A nanobody against a Flavobacterium lipid A phosphoethanolamine transferase

We start with a 122-residue nanobody that lays its CDR3 loop across a set of target strands, with CDR1, CDR2 and a little of the framework touching nearby. The target is a lipid A phosphoethanolamine transferase from an unclassified Flavobacterium, possibly just one domain of it. The structures and effects we discuss are predictions from a structural model, plausible but unverified by experiment.

Here is the target: MALILIIYRRYLWFSSLEYQSSFAGSNNRNTINTTLYENLLLRYFGKNWIGADIAFRYNATLDGFQNNSYLEFGRKFTPNNMFYIHPSVAFGGQKAYNYGIEVGILTLF

And here is the starting binder: QVQLQESGGGLVQAGGSLRLSCAASGRTLNTYIMGWFRQAPGKEREFVAAVFVSSGSTYNADSVKGRFTISRDNAKNTVSLQMNSLKPEDTAVYYCAAFVRYPGLILFIEYWGQGTQVTVSS

Folding the sequences together gives this model.
Amino acid sequence: MALILIIYRRYLWFSSLEYQSSFAGSNNRNTINTTLYENLLLRYFGKNWIGADIAFRYNATLDGFQNNSYLEFGRKFTPNNMFYIHPSVAFGGQKAYNYGIEVGILTLF
Amino acid sequence: QVQLQESGGGLVQAGGSLRLSCAASGRTLNTYIMGWFRQAPGKEREFVAAVFVSSGSTYNADSVKGRFTISRDNAKNTVSLQMNSLKPEDTAVYYCAAFVRYPGLILFIEYWGQGTQVTVSS
Repeated sequence: MALILIIYRRYLWFSSLEYQSSFAGSNNRNTINTTLYENLLLRYFGKNWIGADIAFRYNATLDGFQNNSYLEFGRKFTPNNMFYIHPSVAFGGQKAYNYGIEVGILTLF
Repeated sequence: QVQLQESGGGLVQAGGSLRLSCAASGRTLNTYIMGWFRQAPGKEREFVAAVFVSSGSTYNADSVKGRFTISRDNAKNTVSLQMNSLKPEDTAVYYCAAFVRYPGLILFIEYWGQGTQVTVSS
């Protein structure tokens, strides 16, 4: 569920709260029960964007937090193709990693 | 790609009503926020109203609260703006917009219609 969407000039602020639940079948007894709260801010300038995101994820099954913070930079090099750099850090007692960097190309179909 | 086509603009007398429609077509797989923005001559484009596609929740700018109502028709994949009690200050080009979040990224991809003129005469 989105809580806040504000778009002003070249800025976008988005905040959301999401609850995720799943039930495994007889062969896979993994129960997912998580609450995710996310805030992000984007700024667009020309063919570029920069963004920052902080996400707090509580995993009720593990009784702990799996949080992340991201930065993102990207640039359109054609109308349908862009590249991005997406560094991240994780924090919280049940975090799965410490640091990460993703670099890629996004193609719109 | 998402393509947006507005309709329903025109000339109306103050105090009158007008209904704008926006049809969305193309690839619509990701979560969307759809909404209306307007731009009067010499002014910055401003937010009017939005609907969150997944939840159906709506939000209106304070300047149009109580007068404009945004609604979504899932069967036709359209978003409409009912504009009542129109004032000359509502005169502007009205744009439909869609915001698509790409999974795994912060990026929202913005899609804009070409705009429809609304003119409110005194």

Numbering runs sequentially along each chain, without an antibody scheme. In CDR3, R101 forms salt bridges with target E38 and D53, I106 lies against target L40, L42, Y70 and their neighbours, and F108 rests on target L12, F14, L40 and L42. The backbones of binder I106 and L107 hydrogen-bond to target E72. Binder I33, F52 and F99 cover the patch around target L5 and I7. Every change is made in the binder, and each mutant is built on the current lead and compared with it.

Introducing F52L+S57N into the binder increases its predicted affinity for the target. In CDR2, F52 packs on target A2 and L5, whereas the smaller leucine settles against target F14. S57 has no steady partner, and asparagine just reaches target M1 and A2. Either change could be responsible, and we carry both forward as the current lead.

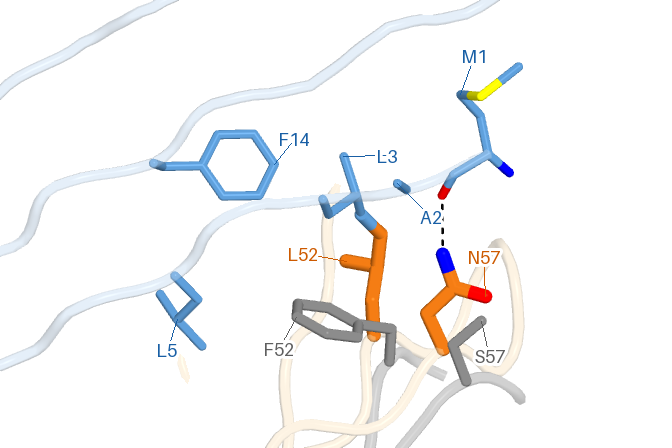
F52L+S57N beside target M1, A2, L3, L5 and F14, with old side chains in gray, new ones in orange and target residues in blue. Only one of the repeated predictions is pictured each time, with dashes for its possible hydrogen bonds; the text counts only contacts that most of the models share.

For predicted binding, L52S+Y59D+I106Y is strongly detrimental. The model finds no reliable pose, so we have no new contacts to read. Leucine at 52, which lies on target F14, becomes small and polar, and tyrosine at 59, which grazes target A2, becomes acidic. Tyrosine may also be too bulky for the site around target L40 and Y70 that holds I106, but we cannot separate these effects.

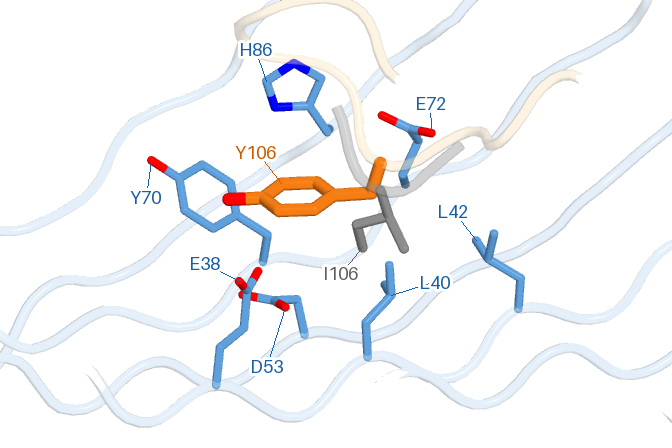
I106Y among target E38, L40, L42, D53, Y70, E72 and H86.

L107I is expected to leave binding about as it is. Like leucine, isoleucine packs on target W49 and keeps the backbone hydrogen bond to target E72, and it also touches target Y44. This CDR3 position seems to accept either aliphatic shape. The current lead keeps its leucine.

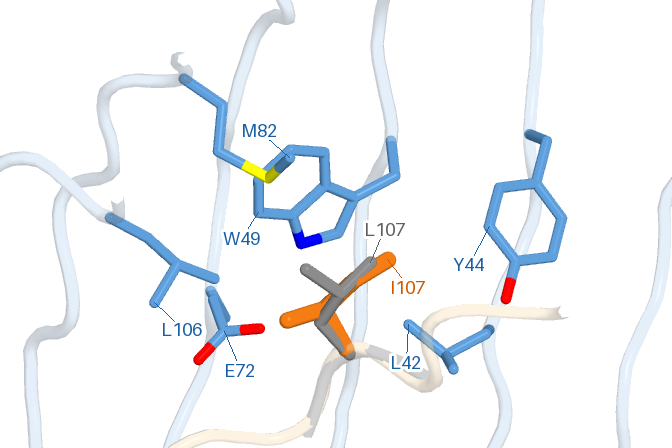
L107I with target L42, Y44, W49, E72, M82 and L106.

Introducing G104H+I106W sharply decreases predicted affinity, and no dependable pose emerges. In the current lead, G104 hydrogen-bonds through its backbone to target H86, and I106 is closely surrounded by target residues. Both changes add large rings to CDR3, so crowding is a reasonable guess, though it could arise at either position.

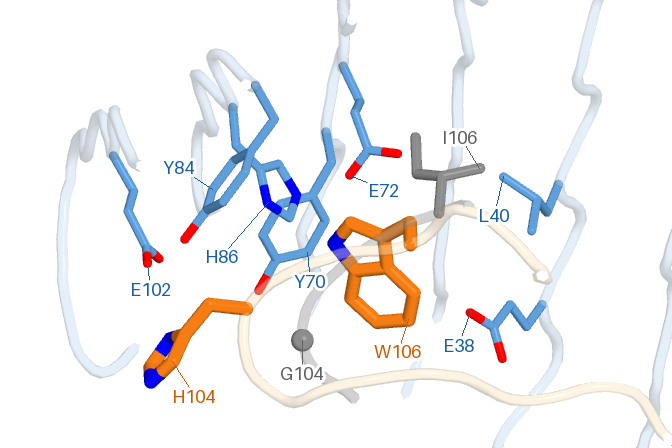
G104H+I106W near target E38, L40, Y70, E72, Y84, H86 and E102.

For modelled binding, L107D is detrimental. The aspartate stays against target W49, keeps the backbone bond to target E72, and adds a hydrogen bond to target Y44 and a salt bridge with target K76. However, binder F108 loses its own backbone bond to target Y44. The new polar contacts probably fail to repay that loss and the cost of stripping water from a charge beside aromatic rings.

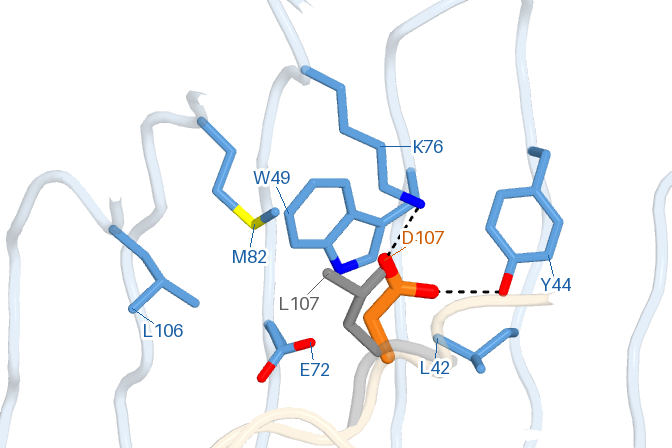
L107D with target L42, Y44, W49, E72, K76, M82 and L106.

F99L is expected to improve binding greatly. Phenylalanine at this CDR3 position packs on target I7, while leucine reaches both L5 and I7. The framework adjusts too: binder F37 gains target L5, and binder E44 trades its salt bridge with target R9 for packing on target Y8. The smaller side chain may let these hydrophobic surfaces fit together more closely. This mutant becomes the current lead.

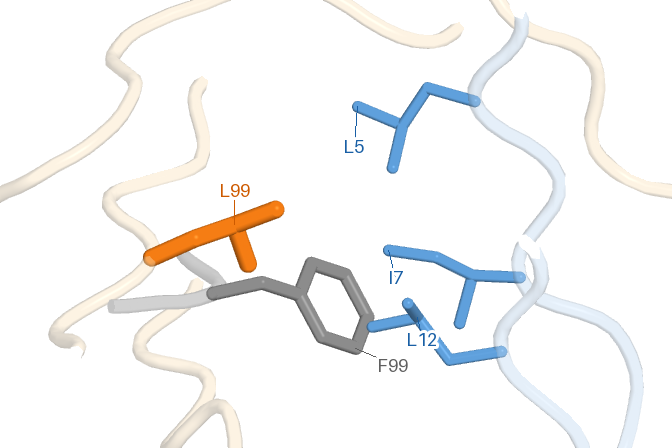
F99L against target L5, I7 and L12.

Introducing N57V greatly lowers the computed affinity. Asparagine here packs on target M1, and valine finds no lasting contact. The pose shifts as well, so that binder Q1, R27 and I33 lose their contacts with target N80, F109 and F14 respectively, although binder L52 and S54 gain some. A polar, unbranched residue may suit this part of CDR2 better.

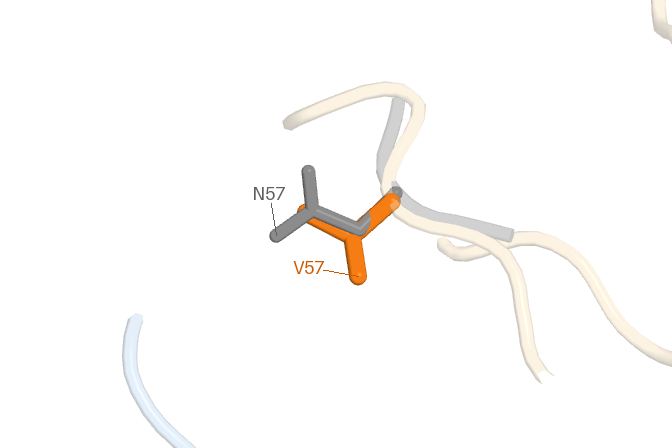
N57V, with the old binder laid onto the new pose and no target residue close enough to draw.

For predicted binding, T31V+Y102F is strongly detrimental. Position 31 in CDR1 has no steady target contact before or after, and phenylalanine at 102 packs on target L106 and L108 just as tyrosine does. The losses come elsewhere, again at binder Q1, R27 and I33. The local contacts do not explain why.

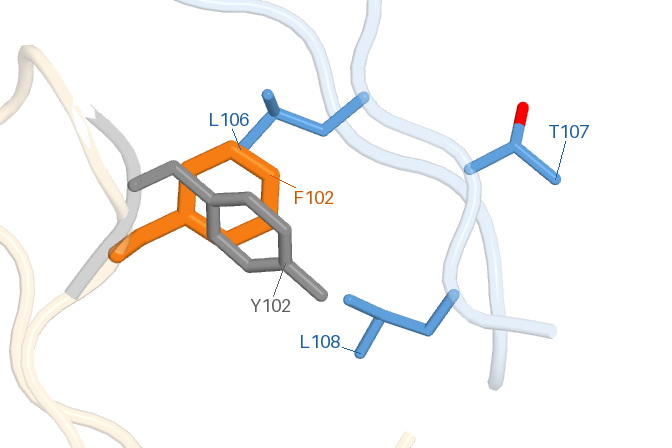
Y102F beside target L106, T107 and L108.

L99I+I106L is expected to weaken binding severely. Both changes merely move a branch point. Yet isoleucine at 99 loses target L5 and only grazes I7, while leucine at 106 keeps most of its site but loses target L42 and L71. Binder F37 also comes away from target L5 and I7. Shape appears to matter beyond hydrophobicity, though we cannot apportion the loss.

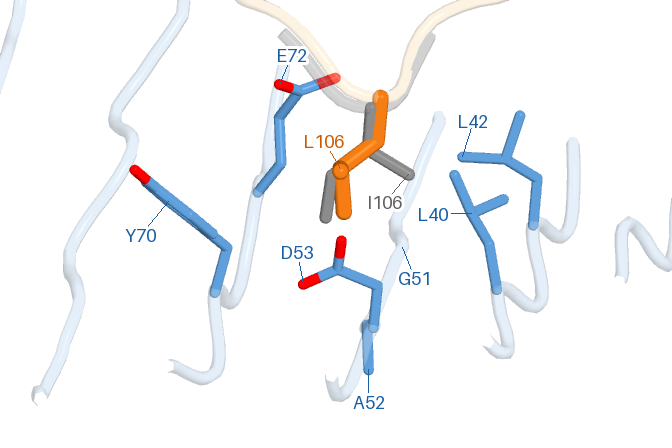
I106L among target L40, L42, G51, A52, D53, Y70 and E72.

Introducing Y59V decreases the binder's predicted affinity. In the current lead, this CDR2 tyrosine stretches over target M1, A2 and L3 and hydrogen-bonds to target E18. Valine keeps only L3. It presumably falls short because it offers neither the broad ring nor the hydroxyl.

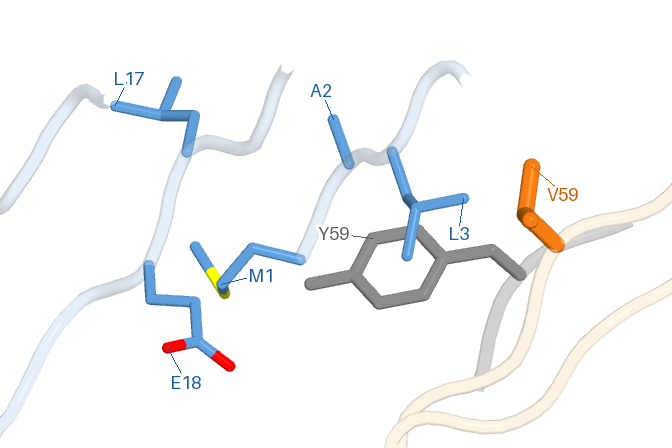
Y59V with target M1, A2, L3, L17 and E18.

For modelled binding, I33T+N57I+G104R is strongly detrimental. Threonine at 33 keeps target L5 but loses F14, and isoleucine at 57 leaves target M1. Arginine at 104 only brushes target H86, where glycine makes a backbone hydrogen bond. Each change gives something up, and the one at 57 echoes what we see with valine.

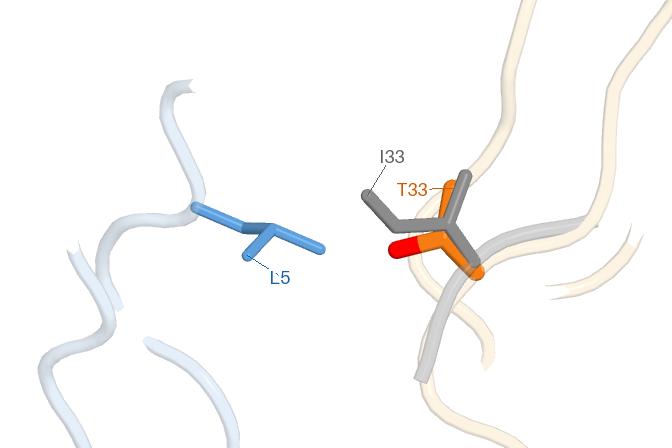
I33T beside target L5, with the old binder laid onto the new pose.

I109Q is expected to weaken binding. Isoleucine at this CDR3 position packs on target L108, whereas glutamine has no stable partner, and binder I106 also slips off target L71. A polar amide is probably a poor substitute against a leucine side chain.

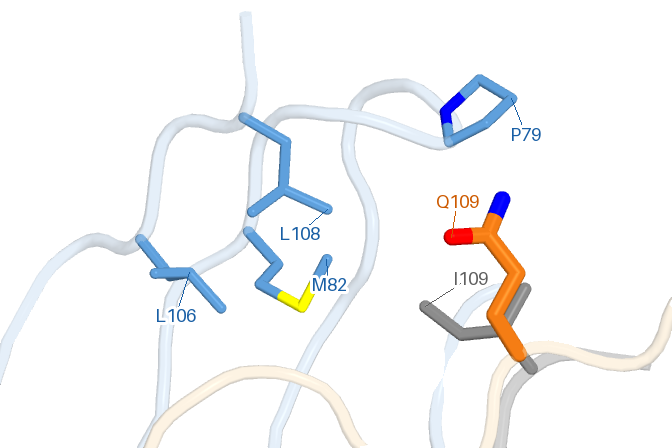
I109Q near target P79, M82, L106 and L108.

Introducing R101Y+L107G causes a large drop in predicted affinity, and the model cannot place the binder with confidence. Tyrosine lacks the charge that pairs R101 with target E38 and D53. Glycine removes the side chain that rests on target W49 and may loosen the loop. Either could be costly.

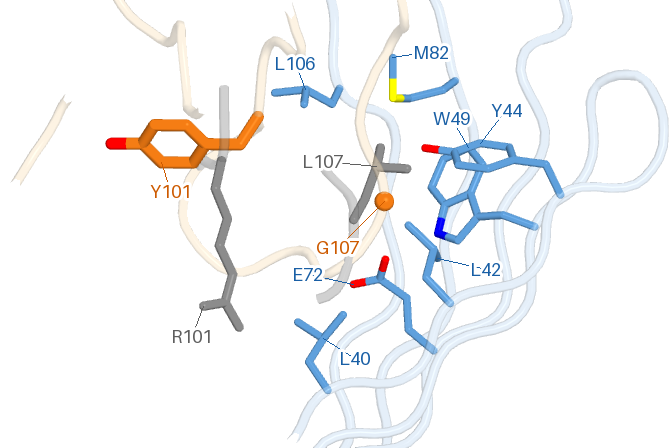
R101Y+L107G with target L40, L42, Y44, W49, E72, M82 and L106.

For predicted binding, Y59K+Y102G is strongly detrimental. Lysine at 59 keeps only a glancing contact with target L3 and, despite its charge, does not pair with target E18, which binder S55 also lets go. Glycine at 102 gives up target L106 and L108. Losing two packed aromatic rings is the likely problem.

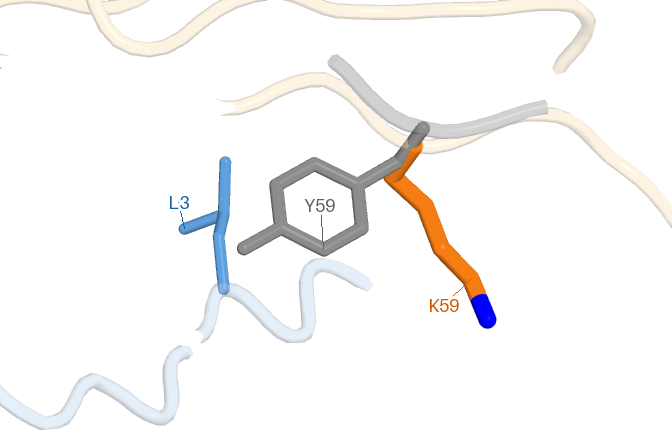
Y59K beside target L3, with the old binder laid onto the new pose.

Y32R+S55P is expected to weaken binding. Y32 in CDR1 packs on target F14, and arginine makes no steady contact in its place. Proline at 55 touches target M1 but cannot supply serine's hydrogen bond to target E18. Neighbouring contacts reshuffle, apparently without making up the difference.

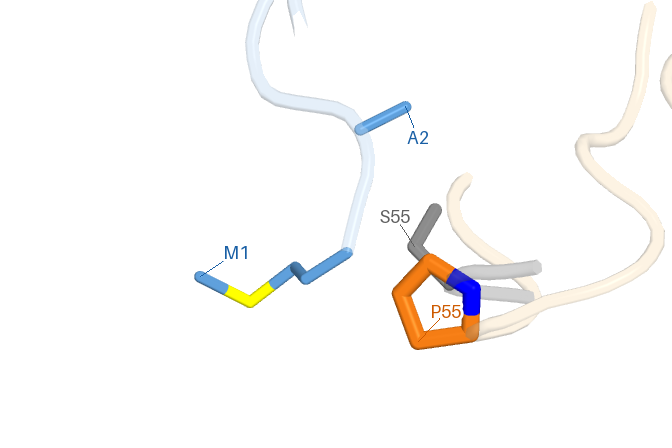
S55P near target M1 and A2, with the old binder laid onto the new pose.

Introducing Y102F+G104L+I106Y sharply reduces computed affinity and leaves no trustworthy pose. These CDR3 positions otherwise meet target L106 and L108, target H86, and the site around target L40 and Y70, respectively. Every mutant with an aromatic ring at binder position 106 loses its pose, which suggests limited room, though each carries other changes too.

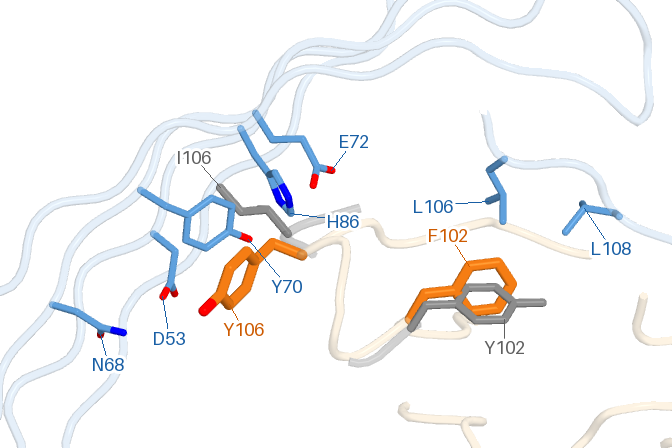
Y102F and I106Y with target D53, N68, Y70, E72, H86, L106 and L108.

For modelled binding, R27Y+L105I+L107F is detrimental. Tyrosine at 27 packs on target F109 as arginine does. Phenylalanine at 107 keeps target W49 and adds target Y44 and M82, but isoleucine at 105 holds only target Y84, losing E72, and binder Y102 leaves target L108. The larger ring's extra reach does not seem to compensate.

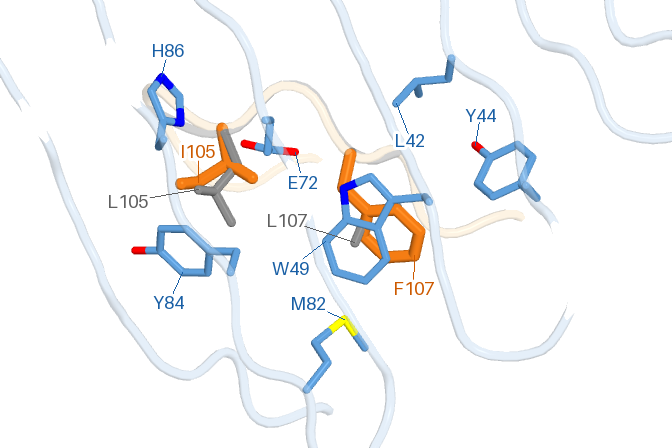
L105I+L107F with target L42, Y44, W49, E72, M82, Y84 and H86.

T31V+Y102F+E110V is expected to improve binding. Position 31 still has no steady contact, position 102 still packs on target L106 and L108, and valine at 110 packs on target I7 as glutamate does. Because T31V+Y102F fares so poorly on the same lead, E110V makes the difference in this background. The likely reason is that a hydrophobic side chain replaces a charge pressed against isoleucine. We never see E110V alone, and all three changes are kept.

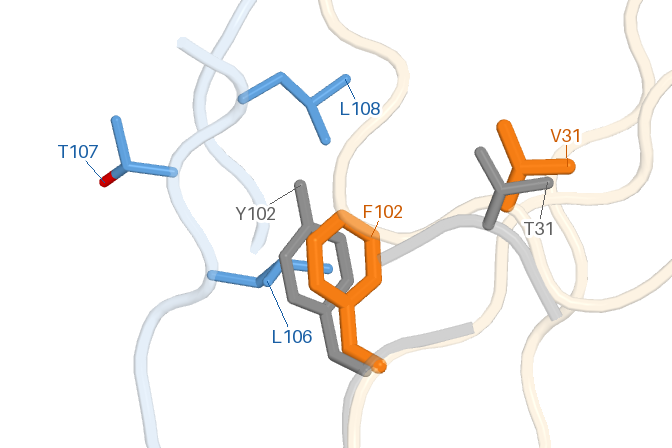
T31V+Y102F near target L106, T107 and L108.

That mutant is the best design overall. It carries T31V+F52L+S57N+F99L+Y102F+E110V, has a confidently modelled interface, and is predicted to bind far better than the starting nanobody.

Its sequence is: QVQLQESGGGLVQAGGSLRLSCAASGRTLNVYIMGWFRQAPGKEREFVAAVLVSSGNTYNADSVKGRFTISRDNAKNTVSLQMNSLKPEDTAVYYCAALVRFPGLILFIVYWGQGTQVTVSS

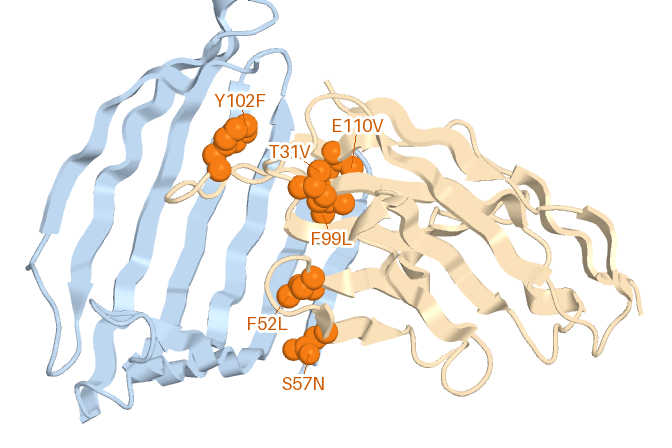
The final complex, with the target in pale blue, the binder in pale orange and the side chains that differ from the start as orange spheres.

So what does this target want from a binder? The predictions favor a CDR3 that fits its strands closely. That means arginine at 101 for target E38 and D53, glycine at 104 by target H86, leucine at 105 on target E72 and Y84, and isoleucine at 106 in the site around target L40 and Y70, although these positions are only ever changed alongside others. Position 107 suits leucine or isoleucine against target W49, and the unchanged F108 covers target L12, F14, L40 and L42. A ring at 102 and isoleucine at 109 meet target L108.

On the hydrophobic patch at target L5 and I7, the predictions favor leucine at binder position 99 and, at least alongside V31 and F102, valine at 110. Binder Y32 and I33 cover target F14. Around the target's first few residues and E18, the favored CDR2 has leucine at 52, serine at 55, asparagine at 57 and tyrosine at 59, combining packing with hydrogen bonds.

The predictions argue against aspartate at binder position 107, glutamine at 109, valine or isoleucine at 57, and giving up the ring at 59. More tentatively, they disfavor bulky side chains at 104 and 106. Throughout, a well-fitting shape appears to count for more than size or an extra salt bridge.